# An antibody Fv against a bacterial PadR-family regulator

The target was the bacterial transcription regulator PadR N-terminal domain-containing protein.

Target sequence: MSILSKQEELILLAVWRLHDEAYGVKIRKYLIEVTGCDISIGGIYVPLDRLVRKEFLQAYQGEPTPERGGMSKRYYKLTSEGVEALQEARRVHETLWEGLPQPSFSSG

Starting Fv, numbered sequentially along each chain: VH: EVQLVQSGAEVKKPGESLKISCKGSGYTFTSNTLGWVRQMPGKGLEWMGLIYPRDGDTEYSPSFQGQVTISADKSITTAYLQWSSLKASDTAMYYCARYREDYLFALDSWGQGTLVTVSS VL: DIVMTQTPLSSPVTLGQPASISCRSSQSLQVAEDRAFLSWLQQRPGQPPRLLIYEGSNRFSGVPDRFSGSGAGTDFTLKISRVEAEDVGVYYCMQSLETPATFGGGTKVEIK

A model of the two together, with the target as the first chain:
């Protein structure tokens, strides 16, 4: 089993949160707002493509809507494999965070 | 047919304000990001910034941050570029262009351009 | 910012002969095997830019098949197989991988 990268984890969680509105522009906007980090367009679309190839995401074309002028968009949704990968990442994070000693910082 | 129709040429003096427009038609205005591009006389293309018309969020090139304001009115499918105080160095052709997210953000439709001339 | 370097600056070409324009980026624009954040634009004299090639190699609708894009990673090429009078103008490459988007300095194609 491979461990998700932080980038992959954030994107999978963003897709989950956004439900039927999970397309690249919105995923990027959401993650910039939540993290406060500037994320490039490539920083979203490269890992989205990778996650689809890994079968953690499934891409589909959304139905045209009046709001979209009849033009479809590429949407993403989690697969069962993607959900399982997130659940394992959470379990690992919870284990690693548990019982951390108070950090000691000394400059001399 | 997708069209981006820009407002007409402007002749201004330094210190004056200006707001130019770009009206989109033939597509759902809120479905595509719009960009603004400057071309100084005899020079190449410079990206100024973009707007997401659905919610009005903007991004600016560092070279233009604080120098211009990009906005949109989705009820009339129009984006705007504005200056509060023009400089002679703002003399240029200004284009709006439509992003295609599905083409990895290529700019597939361009306005005809708005020539802005700023001189004493 | 991603720097885009275009060569040559000027390409005088005899009618019916090929032209080739190179674009190099300061970092990889590649997404997947055949997809890149690279487009080519044509600007005819007195006109706005017009999209020719998107994603590195895909010809935009209505663009004649004498135009082709190739390359990957950091090195991209636009070719015109047989230059026609209407091909006179300035050609730009553009990266859309990050903001600010950046353009090459342009290549002027003209008939000699």
């Amino acid at each position: 089993m491979s461990i998700l990268s932080k980038q992959e984890e954030l994107i999978l969680l963003a897709v989950w949160r956004l439900h039927d509105e999970a397309y690249g522009v919105k995923i990027r906007k959401y993650l910039i707002e939540v993290t406060g980090c500037d994320i490039s367009i490539g920083g979203i679309y490269v890992p989205l493509d990778r996650l689809v190839r890994k079968e953690f995401l499934q891409a589909y074309q959304g139905e045209p809507t009046p709001e979209r002028g009849g033009m479809s968009k590429r949407y993403y949704k989690l697969t069962s494999e993607g959900v399982e990968a997130l659940q394992e990442a959470r379990r690992v994070h919870e284990t690693l965070w548990e019982g951390l000693p108070q950090p000691s910082f000394s400059s001399g | 047919e997708v069209q981006l129709v820009q407002s007409g040429a402007e002749v201004k003096k330094p210190g004056e304000s200006l707001k130019i427009s770009c009206k989109g038609s033939g597509y759902t205005f809120t479905s595509n990001t719009l960009g603004w591009v400057r071309q100084m006389p005899g020079k190449g293309l410079e990206w100024m910034g973009l707007i997401y018309p659905r919610d009005g969020d903007t991004e600016y090139s560092p070279s233009f941050q604080g120098q211009v304001t990009i906005s949109a009115d989705k009820s009339i499918t129009t984006a705007y570029l504005q200056w509060s105080s023009l400089k002679a160095s703002d003399t240029a052709m200004y284009y709006c262009a439509r992003y295609r997210e599905d083409y990895l953000f290529a700019l597939d439709s361009w306005g005809q351009g708005t020539l802005v001339t700023v001189s004493s | 910012d991603i720097v885009m370097t275009q060569t040559p600056l000027s390409s005088p070409v005899t009618l019916g002969q090929p032209a080739s324009i190179s674009c190099r980026s300061s970092q990889s624009l590649q997404v997947a095997e055949d997809r890149a954040f690279l487009s080519w634009l044509q600007q005819r004299p007195g006109q706005p830019p017009r999209l020719l090639i998107y994603e590195g190699s895909n010809r935009f609708s209505g663009v004649p098949d004498r135009f082709s894009g190739s390359g990957a990673g950091t090195d991209f090429t636009l070719k015109i197989s047989r230059v026609e009078a209407e091909d006179v103008g300035v050609y730009y490459c553009m990266q859309s991988l990050e903001t600010p988007a950046t353009f090459g300095g342009g290549t002027k194609v003209e008939i000699k």

All structures and binding outcomes described here were predicted by computation, not measured.

## The heavy-chain loops and the light-chain edge

The first step combined three heavy-chain swaps: threonine 28 to lysine, arginine 54 to tyrosine and phenylalanine 105 to serine. Thr28 in CDR-H1 had grazed the target loop around Gly69, Arg54 in CDR-H2 had hydrogen-bonded to target Tyr23, and Phe105 in CDR-H3 had rested against target Val25, Ile41 and Tyr45.

Predicted binding was reduced, so the starting design remained the parent. The variant could not be placed reliably on the target. Losing an aromatic ring from a hydrophobic patch was a plausible cause, though that swap was never isolated.

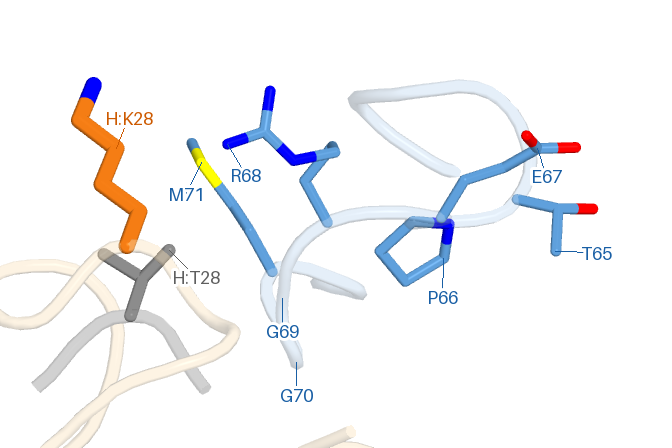
Heavy-chain threonine 28 to lysine beside target Thr65 through Met71, with the old side chain gray, the new one orange and target residues blue. Dashes in these pictures mark polar contacts in a single prediction; some don't hold up in repeat predictions, and the text doesn't count them.

Next came heavy-chain serine 31 to asparagine, with light-chain alanine 32 to serine and glutamate 98 to aspartate. The Ser31 backbone had hydrogen-bonded to target Lys73. Ala32 had only skimmed target Asp49 and Arg53, as Glu98 had target Ser40 and Ile41.

Predicted binding improved, and this variant became the parent. Heavy-chain Asn31 kept the backbone bond and added a hydrogen bond to the main chain of target Met71. Light-chain Asp98 settled against target Ser40, while light-chain Ser32 stayed peripheral. Either new contact may have helped, but the credit belonged to the set.

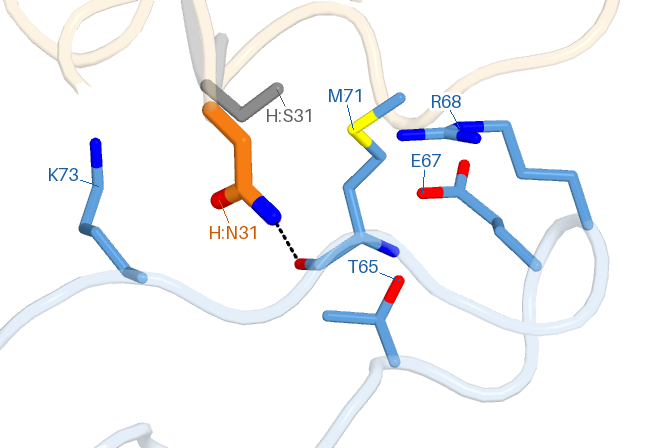
Heavy-chain serine 31 to asparagine, with target Arg68, Met71 and Lys73.

The following step changed heavy-chain asparagine 31 to threonine and, in light-chain CDR-L3, leucine 97 to glycine and aspartate 98 to tyrosine. Asn31 and Asp98 had made the contacts just described. Leu97 had lain against target Gly42 and formed backbone-to-backbone hydrogen bonds with target Ile41 and Gly42.

Predicted binding was essentially unchanged, and the parent stayed. Heavy-chain Thr31 only brushed target Lys73, but light-chain Gly97 preserved the backbone bonds and its neighbour Tyr98 covered target Ser40 and Gly42. Gains and losses may have cancelled.

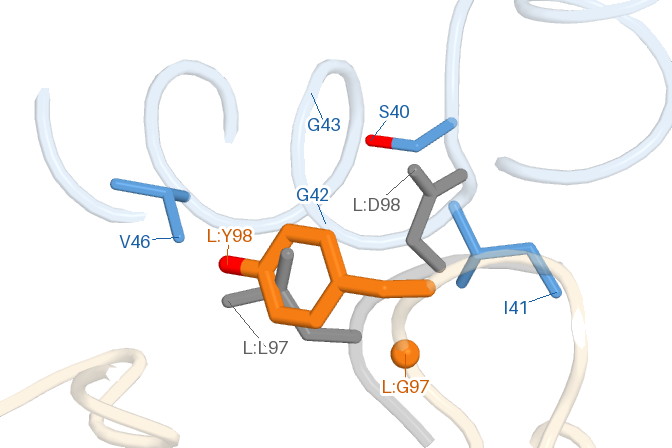
Light-chain leucine 97 to glycine and aspartate 98 to tyrosine, with target Ser40, Ile41 and Gly42.

## The surface around target Val25 and Gly42

Heavy-chain tyrosine 52 to arginine altered a CDR-H2 residue that had leaned on target Val25 and hydrogen-bonded to target Arg28. The swap was predicted to weaken binding and was dropped. No dependable model of the complex emerged, but a positive charge would probably have been unwelcome beside target Arg28 and Lys29, and a flexible chain is a poor substitute for a ring.

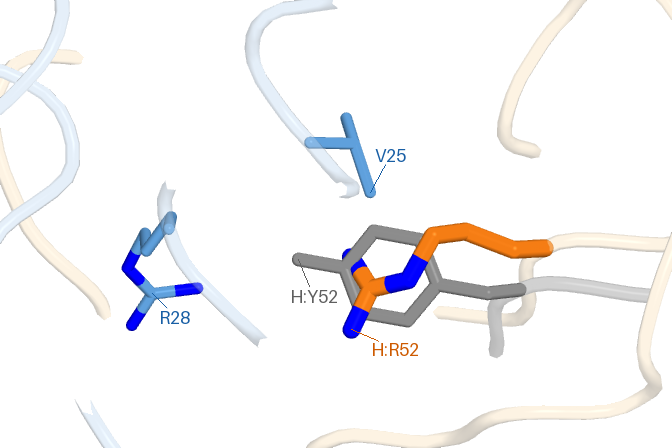
Heavy-chain tyrosine 52 to arginine, with target Val25 and Arg28.

Light-chain leucine 97 to phenylalanine returned to the residue that had touched target Gly42 and paired with the backbone there. Predicted binding improved, and the swap was carried forward.

Phe97 made the same contacts as leucine. Elsewhere, heavy-chain Tyr52 gained contact with target Lys29, and heavy-chain Glu101 shifted from target Tyr45 toward Val25. A flat ring may lie better on the exposed backbone of a glycine, although the contacts alone did not explain the gain.

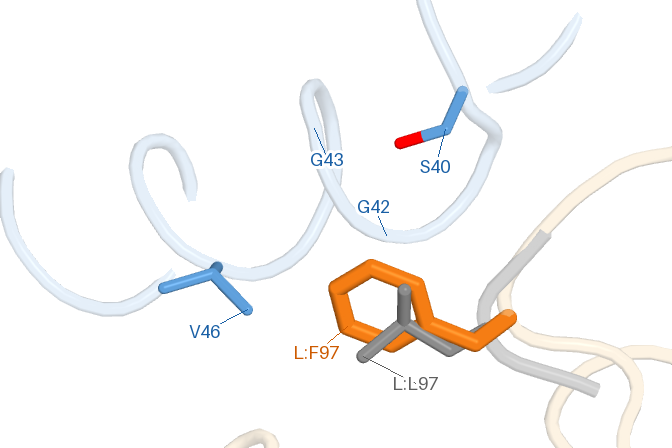
Light-chain leucine 97 to phenylalanine, with target Ser40, Gly42, Gly43 and Val46.

In CDR-L1, light-chain phenylalanine 37 to serine replaced a ring that had sat against target Ile41, Gly42 and Tyr45. Predicted binding was greatly reduced, and the parent was retained.

Serine made no lasting contact, and light-chain Val31 lost touch with target Asp49. Heavy-chain Glu101 regained hydrogen bonds to target Gly24 and Tyr45, evidently without compensating. The ring had probably filled a central hydrophobic space that a small polar group left open.

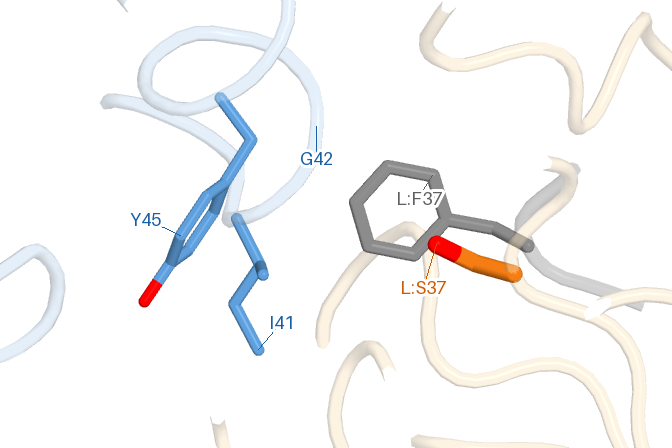
Light-chain phenylalanine 37 to serine, with target Ile41, Gly42 and Tyr45.

## CDR-H1, CDR-H2 and the target's basic residues

Three heavy-chain swaps in CDR-H1 came together: threonine 28 to lysine, asparagine 31 to threonine and asparagine 32 to leucine. In this parent, the old residues had respectively touched target Glu67, touched target Arg68 and grazed target Met71.

Predicted binding stayed about level, and none was kept. Lys28 reached target Glu67 and Arg68, the Thr31 backbone bonded to target Lys73, and Leu32 found no consistent partner. This edge of the interface seemed able to trade one modest contact for another.

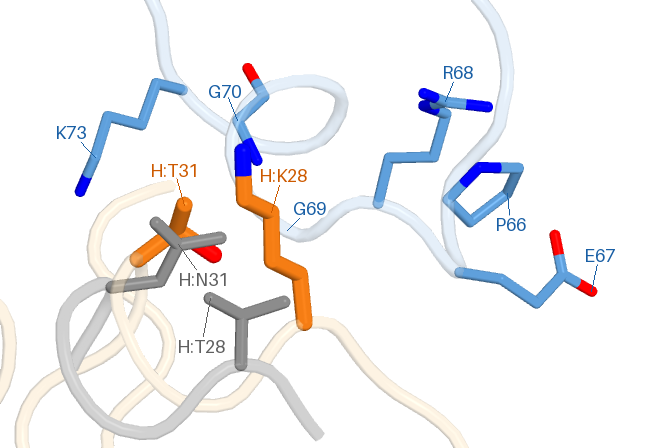
Heavy-chain threonine 28 to lysine and asparagine 31 to threonine, with target Glu67, Arg68 and Lys73.

Heavy-chain arginine 54 to aspartate reversed the charge of the residue that had hydrogen-bonded to target Tyr23. It was predicted to strengthen binding and gave the new parent.

Asp54 made only glancing contact with target Tyr23 and Lys29. Meanwhile, heavy-chain Thr28 gained a hydrogen bond to the backbone of target Gly69, and heavy-chain Glu101 returned to target Tyr45. The likely benefit was electrostatic, since a positive charge near target Lys29 had been removed.

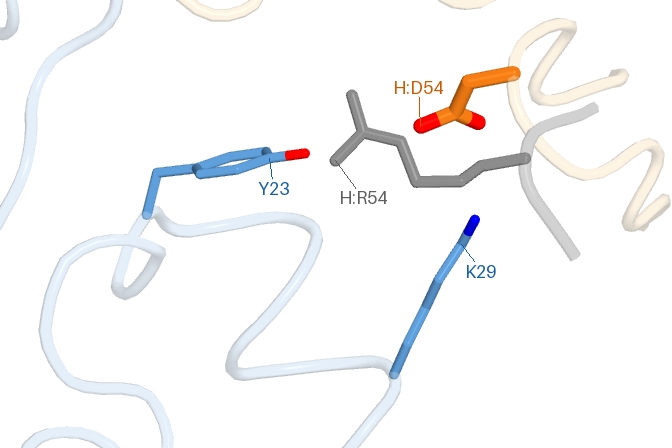
Heavy-chain arginine 54 to aspartate, with target Tyr23 and Lys29.

The next step changed heavy-chain asparagine 31 to glutamine, asparagine 32 to leucine and glutamate 59 to alanine. Asn31 had engaged target Arg68, Met71 and Lys73, Asn32 had skimmed target Met71, and Glu59 had formed a salt bridge with target Arg28.

Predicted binding was reduced, and the set was discarded. Gln31 kept only its backbone bond to target Lys73, neither Leu32 nor Ala59 held a contact, and heavy-chain Thr28 loosened from the target loop. The lost salt bridge was a reasonable suspect, but the CDR-H1 swaps could also have contributed.

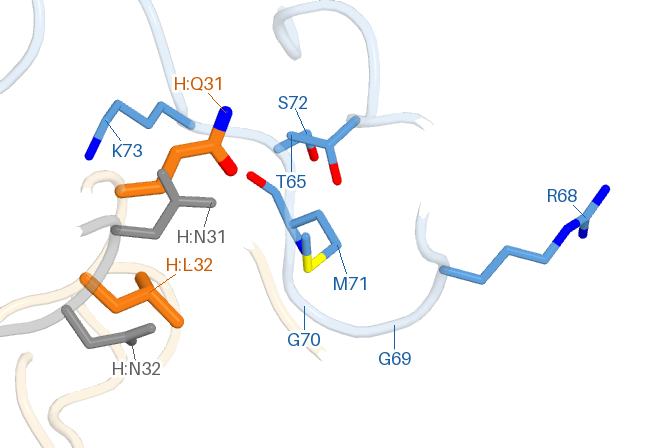
Heavy-chain asparagine 31 to glutamine and asparagine 32 to leucine, with target Arg68, Met71 and Lys73.

## CDR-H3 and CDR-L3

Heavy-chain glutamate 101 to proline changed a residue that had hydrogen-bonded to the backbone of target Gly24 and had both bonded to and rested on target Tyr45. The swap was predicted to weaken binding and was not retained.

Proline scarcely reached Tyr45. The bond from heavy-chain Asn31 to target Lys73 also disappeared, as did the salt bridge from heavy-chain Asp57 to target Lys29. Besides removing the carboxylate, proline may have distorted CDR-H3.

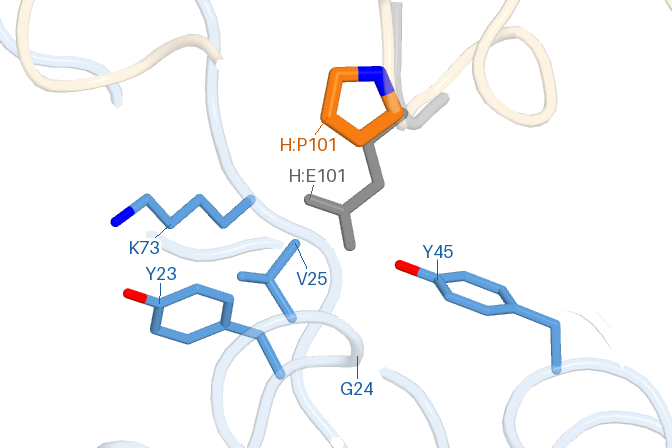
Heavy-chain glutamate 101 to proline, with target Gly24, Val25, Tyr45 and Lys73.

Light-chain serine 96 to methionine lengthened a side chain that had just reached target Ile41. With predicted binding about the same, the parent stood. Methionine made fuller contact with Ile41, and heavy-chain Leu104 met target Tyr45. However, heavy-chain Thr28 and Glu101 lost hydrogen bonds, and light-chain Arg35 approached the like-charged target Arg74, perhaps offsetting the extra packing.

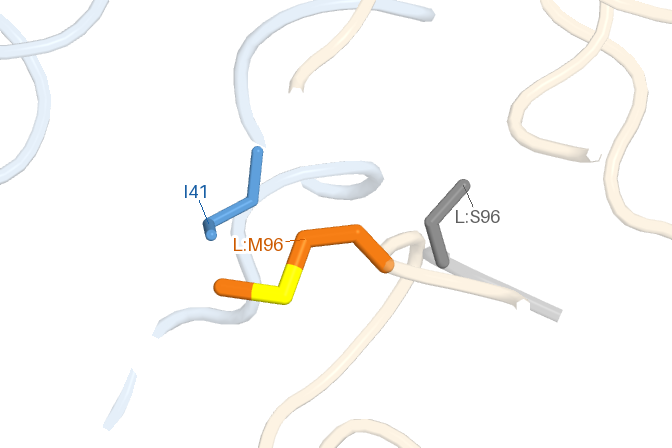
Light-chain serine 96 to methionine, with target Ile41.

## The polar rim, from target Arg68 to Arg28

Heavy-chain threonine 28 to glutamate replaced a residue that had nestled against target Arg68 and Gly69 and bonded to the Gly69 backbone. Predicted binding was effectively unchanged, and threonine stayed. Glutamate touched Arg68 without forming a salt bridge, while heavy-chain Asp57 lost its bridge to target Lys29. The added charge apparently brought no net benefit.

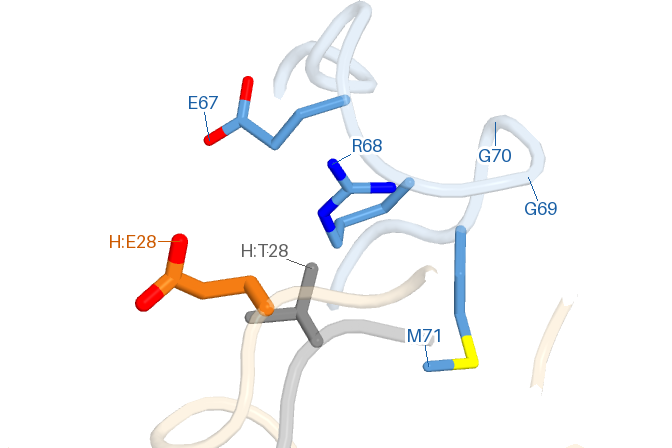
Heavy-chain threonine 28 to glutamate, with target Glu67 through Met71.

Heavy-chain threonine 28 to arginine put the opposite charge at the same contact with target Arg68 and Gly69. This also left predicted binding about level and was not adopted. Arginine lay against target Glu67 instead. Tolerance of either charge suggested an exposed, adaptable position.

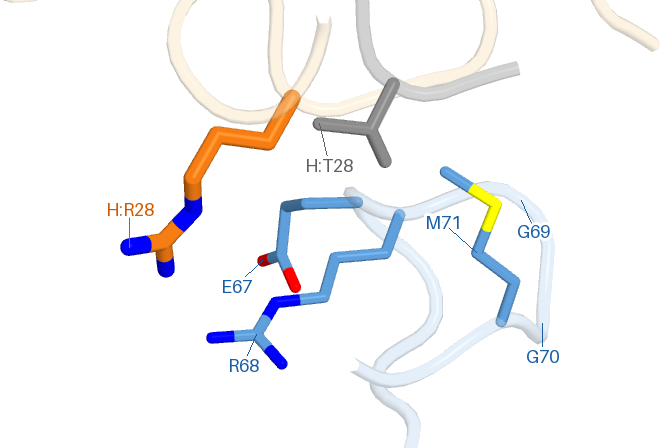
Heavy-chain threonine 28 to arginine, with target Glu67 through Met71.

Another step combined heavy-chain asparagine 31 to serine and aspartate 54 to serine with light-chain aspartate 98 to glutamate. Asn31 had contacted target Arg68, Met71 and Lys73, Asp54 had grazed target Tyr23 and Lys29, and Asp98 had touched target Ser40.

Predicted binding showed no clear change, so the parent was kept. Heavy-chain Ser31 still met target Met71 and Lys73, heavy-chain Ser54 had no stable partner, and light-chain Glu98 made only marginal contact. The result suggested that losing arginine at heavy-chain position 54 had mattered more than gaining an acid, although the accompanying swaps left that uncertain.

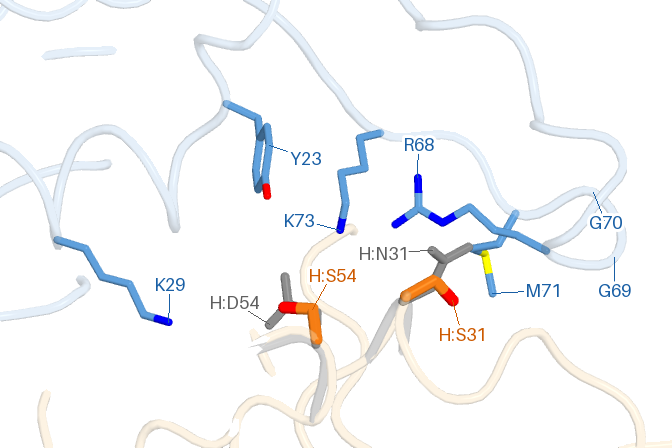
Heavy-chain asparagine 31 to serine and aspartate 54 to serine, with target Tyr23, Lys29, Met71 and Lys73.

Heavy-chain glutamate 59 to arginine reversed the charge of the residue that had formed a salt bridge with target Arg28. Predicted binding was reduced, and glutamate was retained. The new arginine sat close to Arg28, probably turning attraction into repulsion. Heavy-chain Asp57 also lost its bridge to target Lys29.

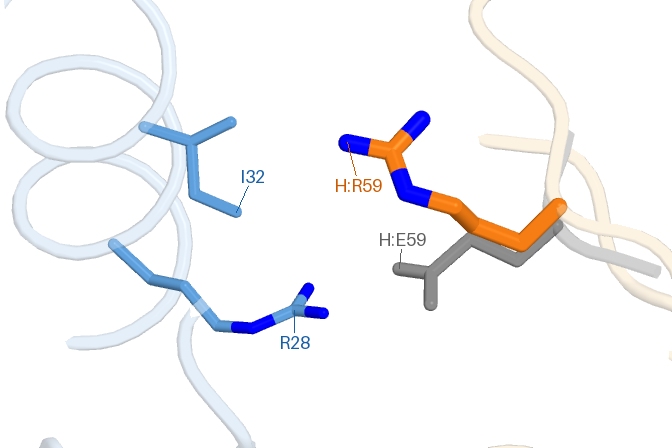
Heavy-chain glutamate 59 to arginine, with target Arg28 and Ile32.

## The whole interface

The best design carried heavy-chain serine 31 to asparagine and arginine 54 to aspartate, plus light-chain alanine 32 to serine, leucine 97 to phenylalanine and glutamate 98 to aspartate. Its predicted binding was greatly improved over the start, and its interface was modelled with moderate confidence.

Final Fv: VH: EVQLVQSGAEVKKPGESLKISCKGSGYTFTNNTLGWVRQMPGKGLEWMGLIYPDDGDTEYSPSFQGQVTISADKSITTAYLQWSSLKASDTAMYYCARYREDYLFALDSWGQGTLVTVSS VL: DIVMTQTPLSSPVTLGQPASISCRSSQSLQVSEDRAFLSWLQQRPGQPPRLLIYEGSNRFSGVPDRFSGSGAGTDFTLKISRVEAEDVGVYYCMQSFDTPATFGGGTKVEIK

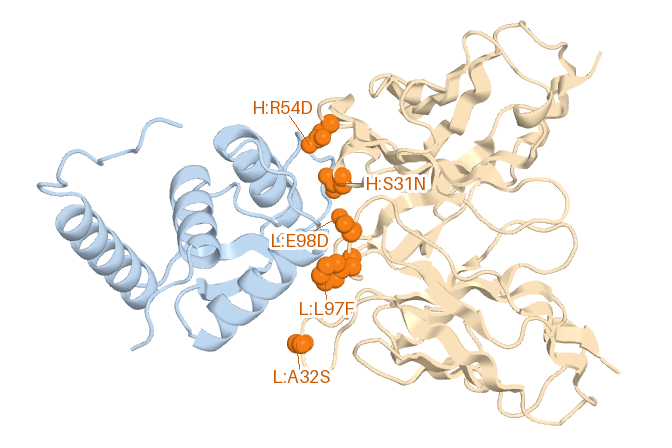
The final complex, with the target pale blue, the binder pale orange and side chains that differ from the start as orange spheres.

The predictions favored aromatic cover over target Val25, Ile41, Gly42 and Tyr45. The clearest case was light-chain Phe37, supported by heavy-chain Tyr52 and probably Phe105. Light-chain position 97 supplied backbone hydrogen bonds with every residue tried and did best as phenylalanine.

Around that core, they favored heavy-chain Glu101 for hydrogen bonding to target Gly24 and Tyr45, and an acidic CDR-H2, with heavy-chain Glu59 facing target Arg28 and heavy-chain Asp55 and Asp57, never varied, facing target Lys29. Heavy-chain position 54 suited aspartate or perhaps serine, while heavy-chain positions 28 and 31 were more forgiving. The predictions argued against shrinking the core aromatics, putting proline at heavy-chain position 101, or placing arginine at heavy-chain positions 52, 54 or 59, opposite the target's basic patch.